# Shaping a helical minibinder against Mucin-6

The starting design is a 112-residue minibinder that lays its second helix across human Mucin-6 (MUC6), with helices 1 and 3 contributing at the edges.

Target sequence: GHCSLEGGSFVTTFDARPYRFHGTCTYILLQSPQLPEDGALMAVYDKSGVSHSETSLVAVVYLSRQDKIVISQDEVVTNNGEAKWLPYKTRNITVFRQTSTHLQMATSFGLELVVQLRPIFQAYVTVGPQFRGQTRGLCGNFNGDTTDDFTTSMGIAEGTASLFVDSWRAGNCPAALERETDPCS

Starting binder sequence: DIREEVKKLLEEARKLIEEAKKAGDLEAVRLLFEAVWTLILALKTGDPEKISEALLKVSEALIEAAEKLGDPEAVEKLLEAQELLRKALEENNPELIKEAIKLIKEAAELLG

Co-folded model of the target and the binder:
Amino acid sequence: GHCSLEGGSFVTTFDARPYRFHGTCTYILLQSPQLPEDGALMAVYDKSGVSHSETSLVAVVYLSRQDKIVISQDEVVTNNGEAKWLPYKTRNITVFRQTSTHLQMATSFGLELVVQLRPIFQAYVTVGPQFRGQTRGLCGNFNGDTTDDFTTSMGIAEGTASLFVDSWRAGNCPAALERETDPCS
Amino acid sequence: DIREEVKKLLEEARKLIEEAKKAGDLEAVRLLFEAVWTLILALKTGDPEKISEALLKVSEALIEAAEKLGDPEAVEKLLEAQELLRKALEENNPELIKEAIKLIKEAAELLG
């Protein structure tokens, strides 16, 4: 399964459903029982500095009970707040420079992350077949059906990307007026 | 009846997720999202065993939050809820599940 986070806040889910959103927050990309130590992959978006409606990916975070690995657009990789020299290896995770413009996080549990640092900060998430039907977050549920990829964190399938993306916010974000849009509106 | 009590607990958990986001507590948010999802899936099955297992997971997430806040009353309620859930699983007794949910809701209210 492949999920991509490309310029202009474009996302393509594991089921190949494309969408775009405008947000400045940390979001859950992927949680699954296949990720050890209650792991989650998260994406951080911020304003691109041109227009307040334009946002772009600025970091990717893998968080578990053991690790908090951050790969940010400033090209620094940290784990639990400490900068790490590449290649960096834990028991189950290796982070290395694939090319002058790309970093890769490879794992023993079927998750692979490739981060393009330049010219635009982008991320590509690959999961093995064991993840099928067992994912949730911005990358969707990987069940072969695009109609329910917009399932919110409370288990409700939505027809619009904005309500779905909003439900997966995991950080303290400036209120985007809330729209209040969430099922109450 | 258990279904309605679980739905009330999910609303309390949603409030705690919002508080964790405001506090910048990414660990709490991660664990609560996982626990809430597990409970939602269990509720769809209607299986008391799966609901009990999911409630044990919710209790674990809340214990971690309660320990960070230094709230021993919330921790005690959550530990008691876990004992009731384990007993409910052994005895196949859904009334113990209702008692456990009440304790978990009370602990969540103390933390929010």

On binder helix 2, L26 and R30 rest against target L63, F33 nestles among target I28, W168 and A170, and W37 reaches target R136. Binder V36 and I40 cover target M154. From helix 1, K21 hydrogen-bonds to the backbone of target R169, while K57 and E64 on helix 3 form salt bridges with target D38 and R65, respectively.

All structures and effects on binding are computed predictions, not measurements. Each mutant is built from and compared with the best design so far, called the incumbent.

## Contacts around target R169

The first mutant, K21→Q with K22→S, is predicted to be very harmful. In the incumbent, binder K21 lies against target R169 and A170, and K22 grazes target N172. The mutant cannot be placed reliably on the target, so its contacts are unknown. The lysines may help seat helix 1, and both stay.

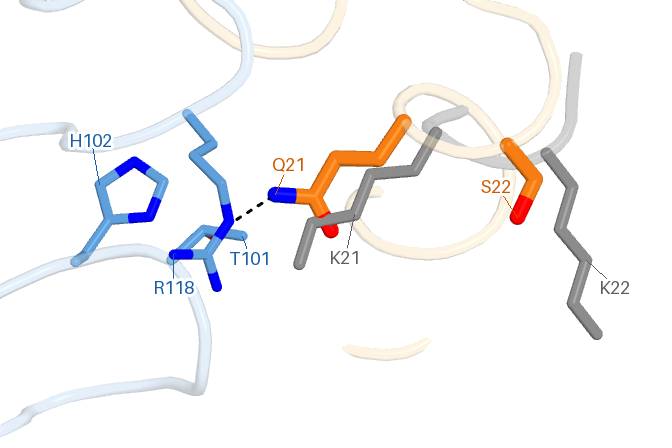
K21→Q and K22→S, with the old binder laid onto the new pose, old side chains in gray, new ones in orange, and target T101, H102 and R118 in blue. The close-ups each come from a single predicted structure, whose polar contacts are dashed; a bond that most other predictions lack is treated as absent in the text.

Pairing F33→N with E64→W is predicted to be harmless, though no gain. Of the phenylalanine's partners, the small, polar asparagine keeps only target I28, and W64 gives up the salt bridge to target R65. A new bridge between binder E18 and target R169 may compensate. The incumbent stands.

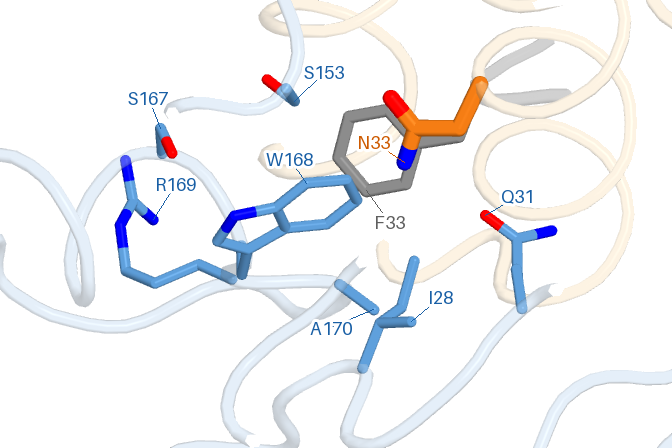
F33→N among target I28, S153, W168, R169 and A170.

## Beside target R65 and R136

E27→R together with L41→E is predicted to be helpful. Binder R27 still leans on target L63 and extends to target R65. Farther along helix 2, L41 has no lasting partner, whereas E41 forms a salt bridge with target R136. That charge pairing is a plausible source of the gain, although neither substitution is tested alone. Both enter the incumbent.

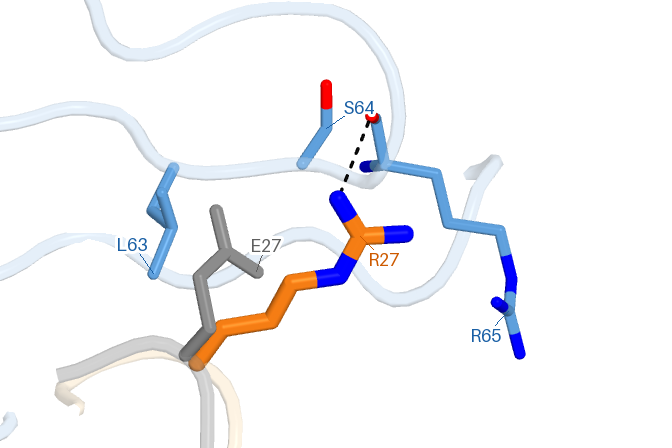
E27→R beside target L63, S64 and R65.

The next mutant combines the reversal R27→E with L62→F on helix 3, and the prediction is that it helps. Binder E27 only brushes target L63 and S64, and binder R30 settles back against both. Neither leucine nor phenylalanine at binder position 62 holds a target contact, so any contribution is presumably indirect, perhaps through packing between helices. This mutant becomes the incumbent.

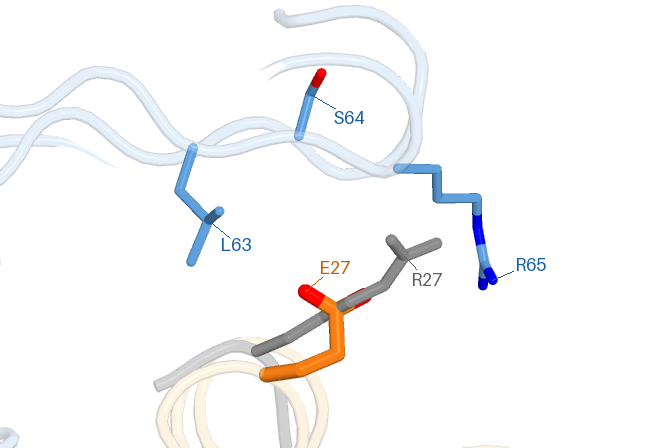
R27→E beside target L63, S64 and R65.

On its own, E60→W is predicted to be harmful, with some doubt. In the incumbent, E60 on helix 3 pairs with target R65. Tryptophan carries no charge and finds no stable contact, so the missing salt bridge is the likely cost. E60 is retained.

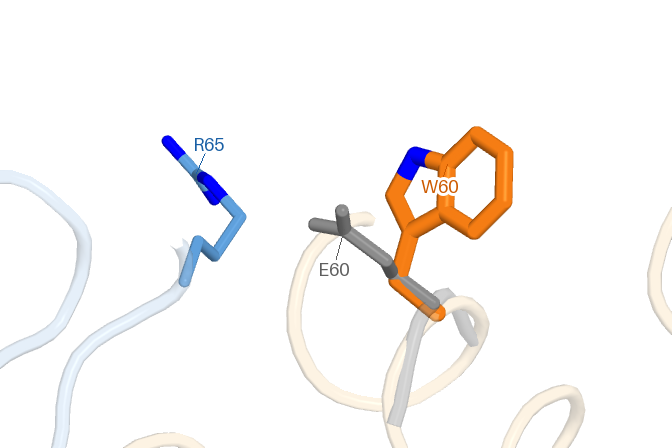
E60→W near target R65.

## Along helix 2

For L10→I with E34→N, the predicted effect is neutral. On helix 1, I10 sits more closely against target M154. Binder N34 removes a negative charge near target D38 and hydrogen-bonds to target D38 and R136. However, binder F33 loses contact with target R169 and A170, which may cancel the benefit. Neither substitution is kept.

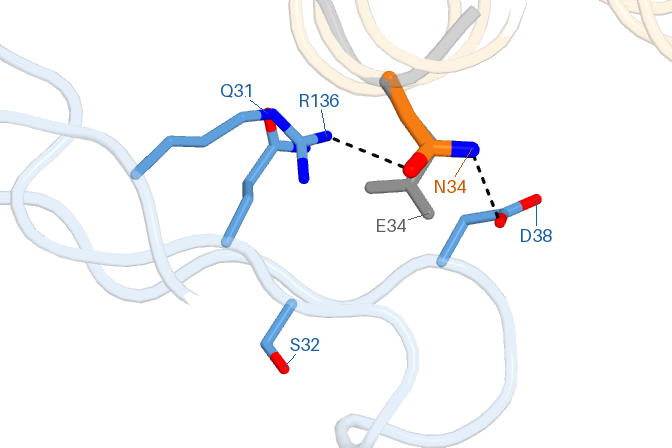
E34→N with target Q31, S32, D38 and R136.

V29→I with F62→L is predicted to do harm. Either side chain at binder position 29 touches target A170, but binder K21 loses that partner as well as its hydrogen bond to target R169. The extra methyl group may nudge the target loop, or the loss of F62 may matter from a distance. The incumbent remains.

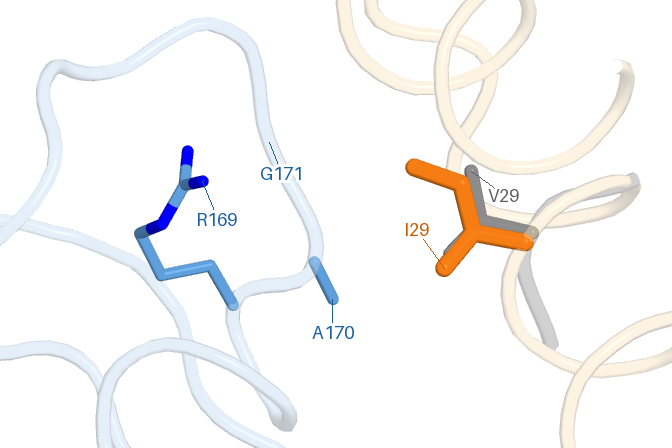
V29→I beside target R169, A170 and G171.

Combining I40→F with F62→L is predicted to be very harmful. Binder F40 meets target M154 as isoleucine does, while binder F33 slips off target A170 and helix 1 gains backbone hydrogen bonds to target N172. A bulky ring may shift the fit, but these contacts do not explain so large a loss. The pair is discarded.

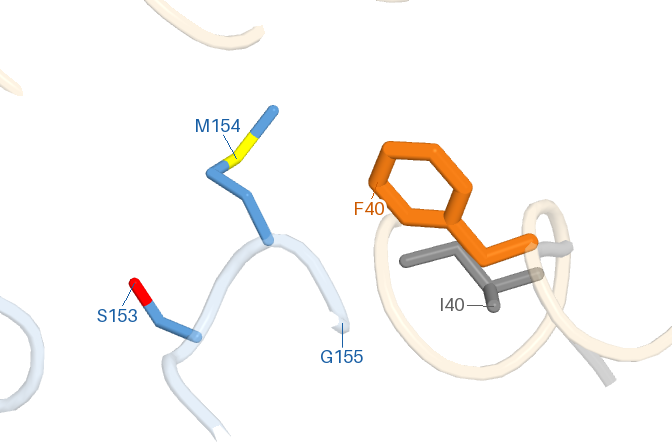
I40→F beside target S153, M154 and G155.

The triple substitution E27→N, E34→Q and V58→L is predicted to be helpful. Binder N27 still just skims target L63 and S64, and position 58 on helix 3 has no regular target contact before or after. Uncharged Q34 lightly touches the target loop around D38, and binder W37 gains contact with target Q31 and T135. Relief of charge repulsion is a reasonable inference, although the three effects cannot be separated. All three carry forward.

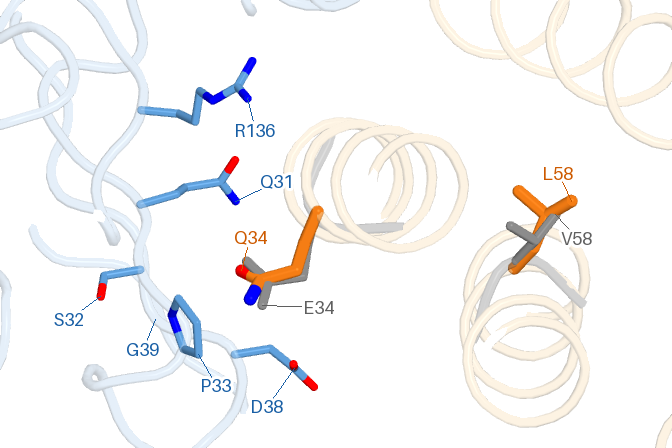
E34→Q and V58→L with target Q31, S32, P33, D38, G39 and R136.

## The flanks at target M154, L63 and D38

The mutant bearing L10→I and F62→L is predicted to be slightly harmful. Binder position 10 only grazes target M154 with either side chain, and position 62 still has no lasting target partner. The contacts offer no explanation, and the incumbent stays.

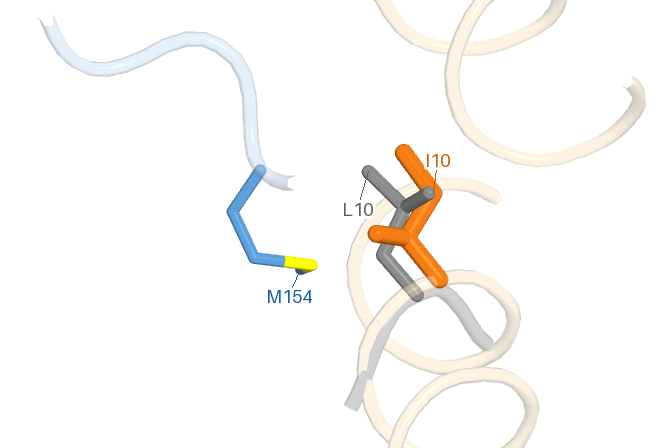
L10→I near target M154.

With L10→I, N27→T and F62→L together, the predicted effect is harmful. Binder T27 skims target L63 but no longer S64, and binder R30 loses its hydrogen bond to the backbone of target E37. Threonine's branched side chain suits helices poorly and may disturb R30 one turn away, though the other substitutions could share the cost. None is adopted.

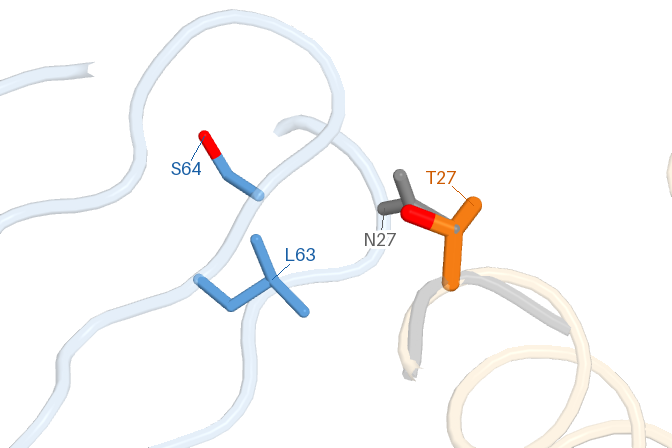
N27→T beside target L63 and S64.

N27→Q with Q34→N is predicted to make little difference. The longer binder Q27 rests on target L63 and hydrogen-bonds to the backbone of target S64, while binder N34 bonds to target D38 and R136. In exchange, binder L31 loses target D38, and binder W37 loses target Q31 and S32. Gains and losses apparently balance, and the incumbent is unchanged.

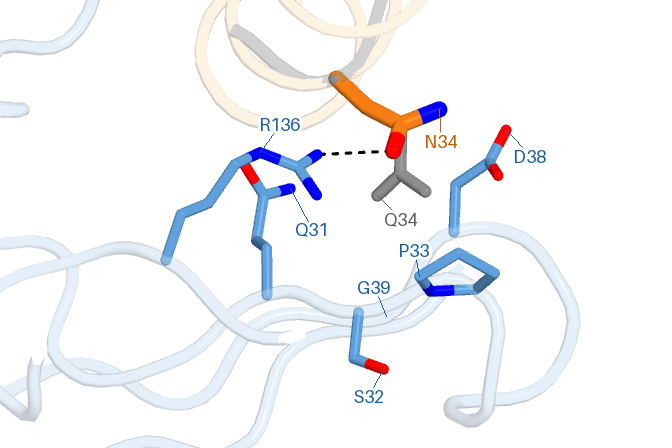
Q34→N with target Q31, S32, P33, D38, G39 and R136.

Adding V36→I to N27→Q and Q34→N is predicted to be harmless, without benefit. Binder I36 covers target M154 as valine does. Binder Q27 and N34 again hydrogen-bond to target S64 and D38, respectively, but binder E41 loses its salt bridge with target R136, perhaps offsetting them. This mutant is set aside.

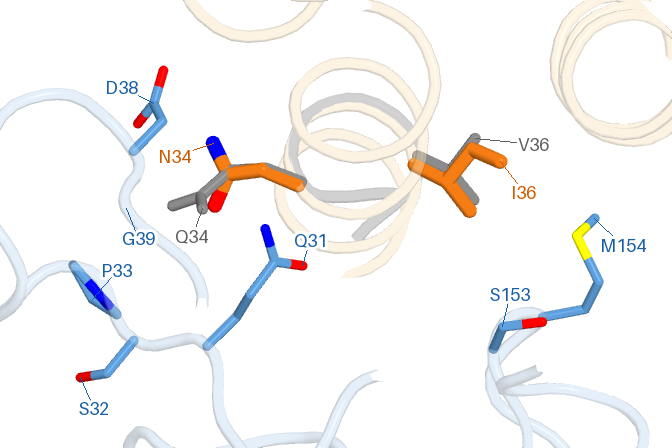
Q34→N and V36→I with target Q31, D38, S153 and M154.

## Helix 1 and the target loop at A170

K21→W, K22→S and K57→H together are predicted to be very harmful. Binder W21 hydrogen-bonds to the backbone of target R169 and A170, but S22 loses the light touch on target N172, and H57 lacks the salt bridge to target D38. Binder L26 and V36 also come away from target A170 and M154, respectively. The missing charge pair and a shift around the bulky tryptophan may both contribute. All three substitutions are rejected.

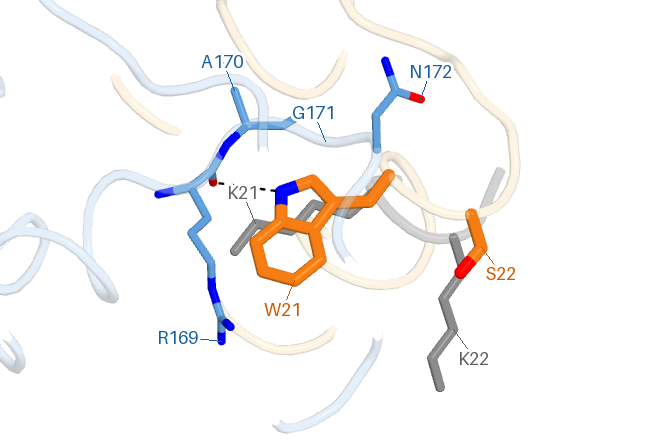
K21→W and K22→S beside target R169, A170, G171 and N172.

## The whole interface

The best design is the incumbent carrying E27→N, E34→Q, L41→E, V58→L and L62→F, a set predicted to be very helpful relative to the start.

Final binder sequence: DIREEVKKLLEEARKLIEEAKKAGDLNAVRLLFQAVWTLIEALKTGDPEKISEALLKLSEAFIEAAEKLGDPEAVEKLLEAQELLRKALEENNPELIKEAIKLIKEAAELLG

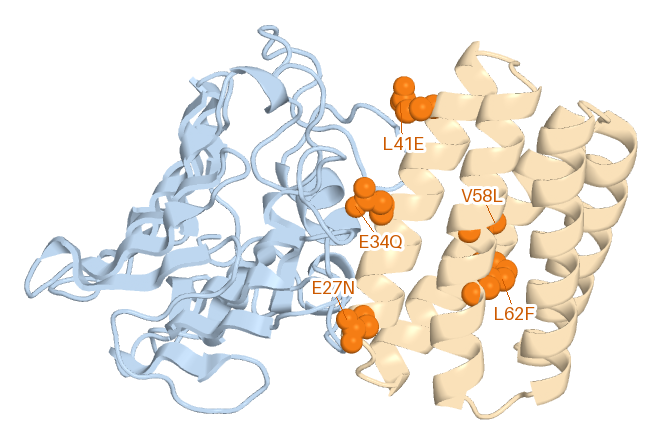
The final complex, with the target in pale blue, the binder in pale orange, and side chains that differ from the start as orange spheres.

The predictions favor a binder whose helix 2 carries the interface. Its nonpolar L26, V29 and F33 gather around target A170, V36 and I40 cover target M154, and W37 lies between the target loops at Q31 and R136. Binder R30 hydrogen-bonds to the backbone of target E37 and D38. Of these positions, 33 tolerates asparagine in the one pairing tried.

Around this core, the favored design matches charges: binder E41 with target R136, binder K57 with target D38, and binder E60 with target R65. It has uncharged amides at binder positions 27 and 34, where extra hydrogen bonds bring no predicted gain.

The predictions argue against replacing binder K21 and K22 together, placing a bulky ring at position 40 and, less surely, removing the acid at position 60. They also favor keeping F62, since every mutant that reverts it fares worse, although always alongside other substitutions.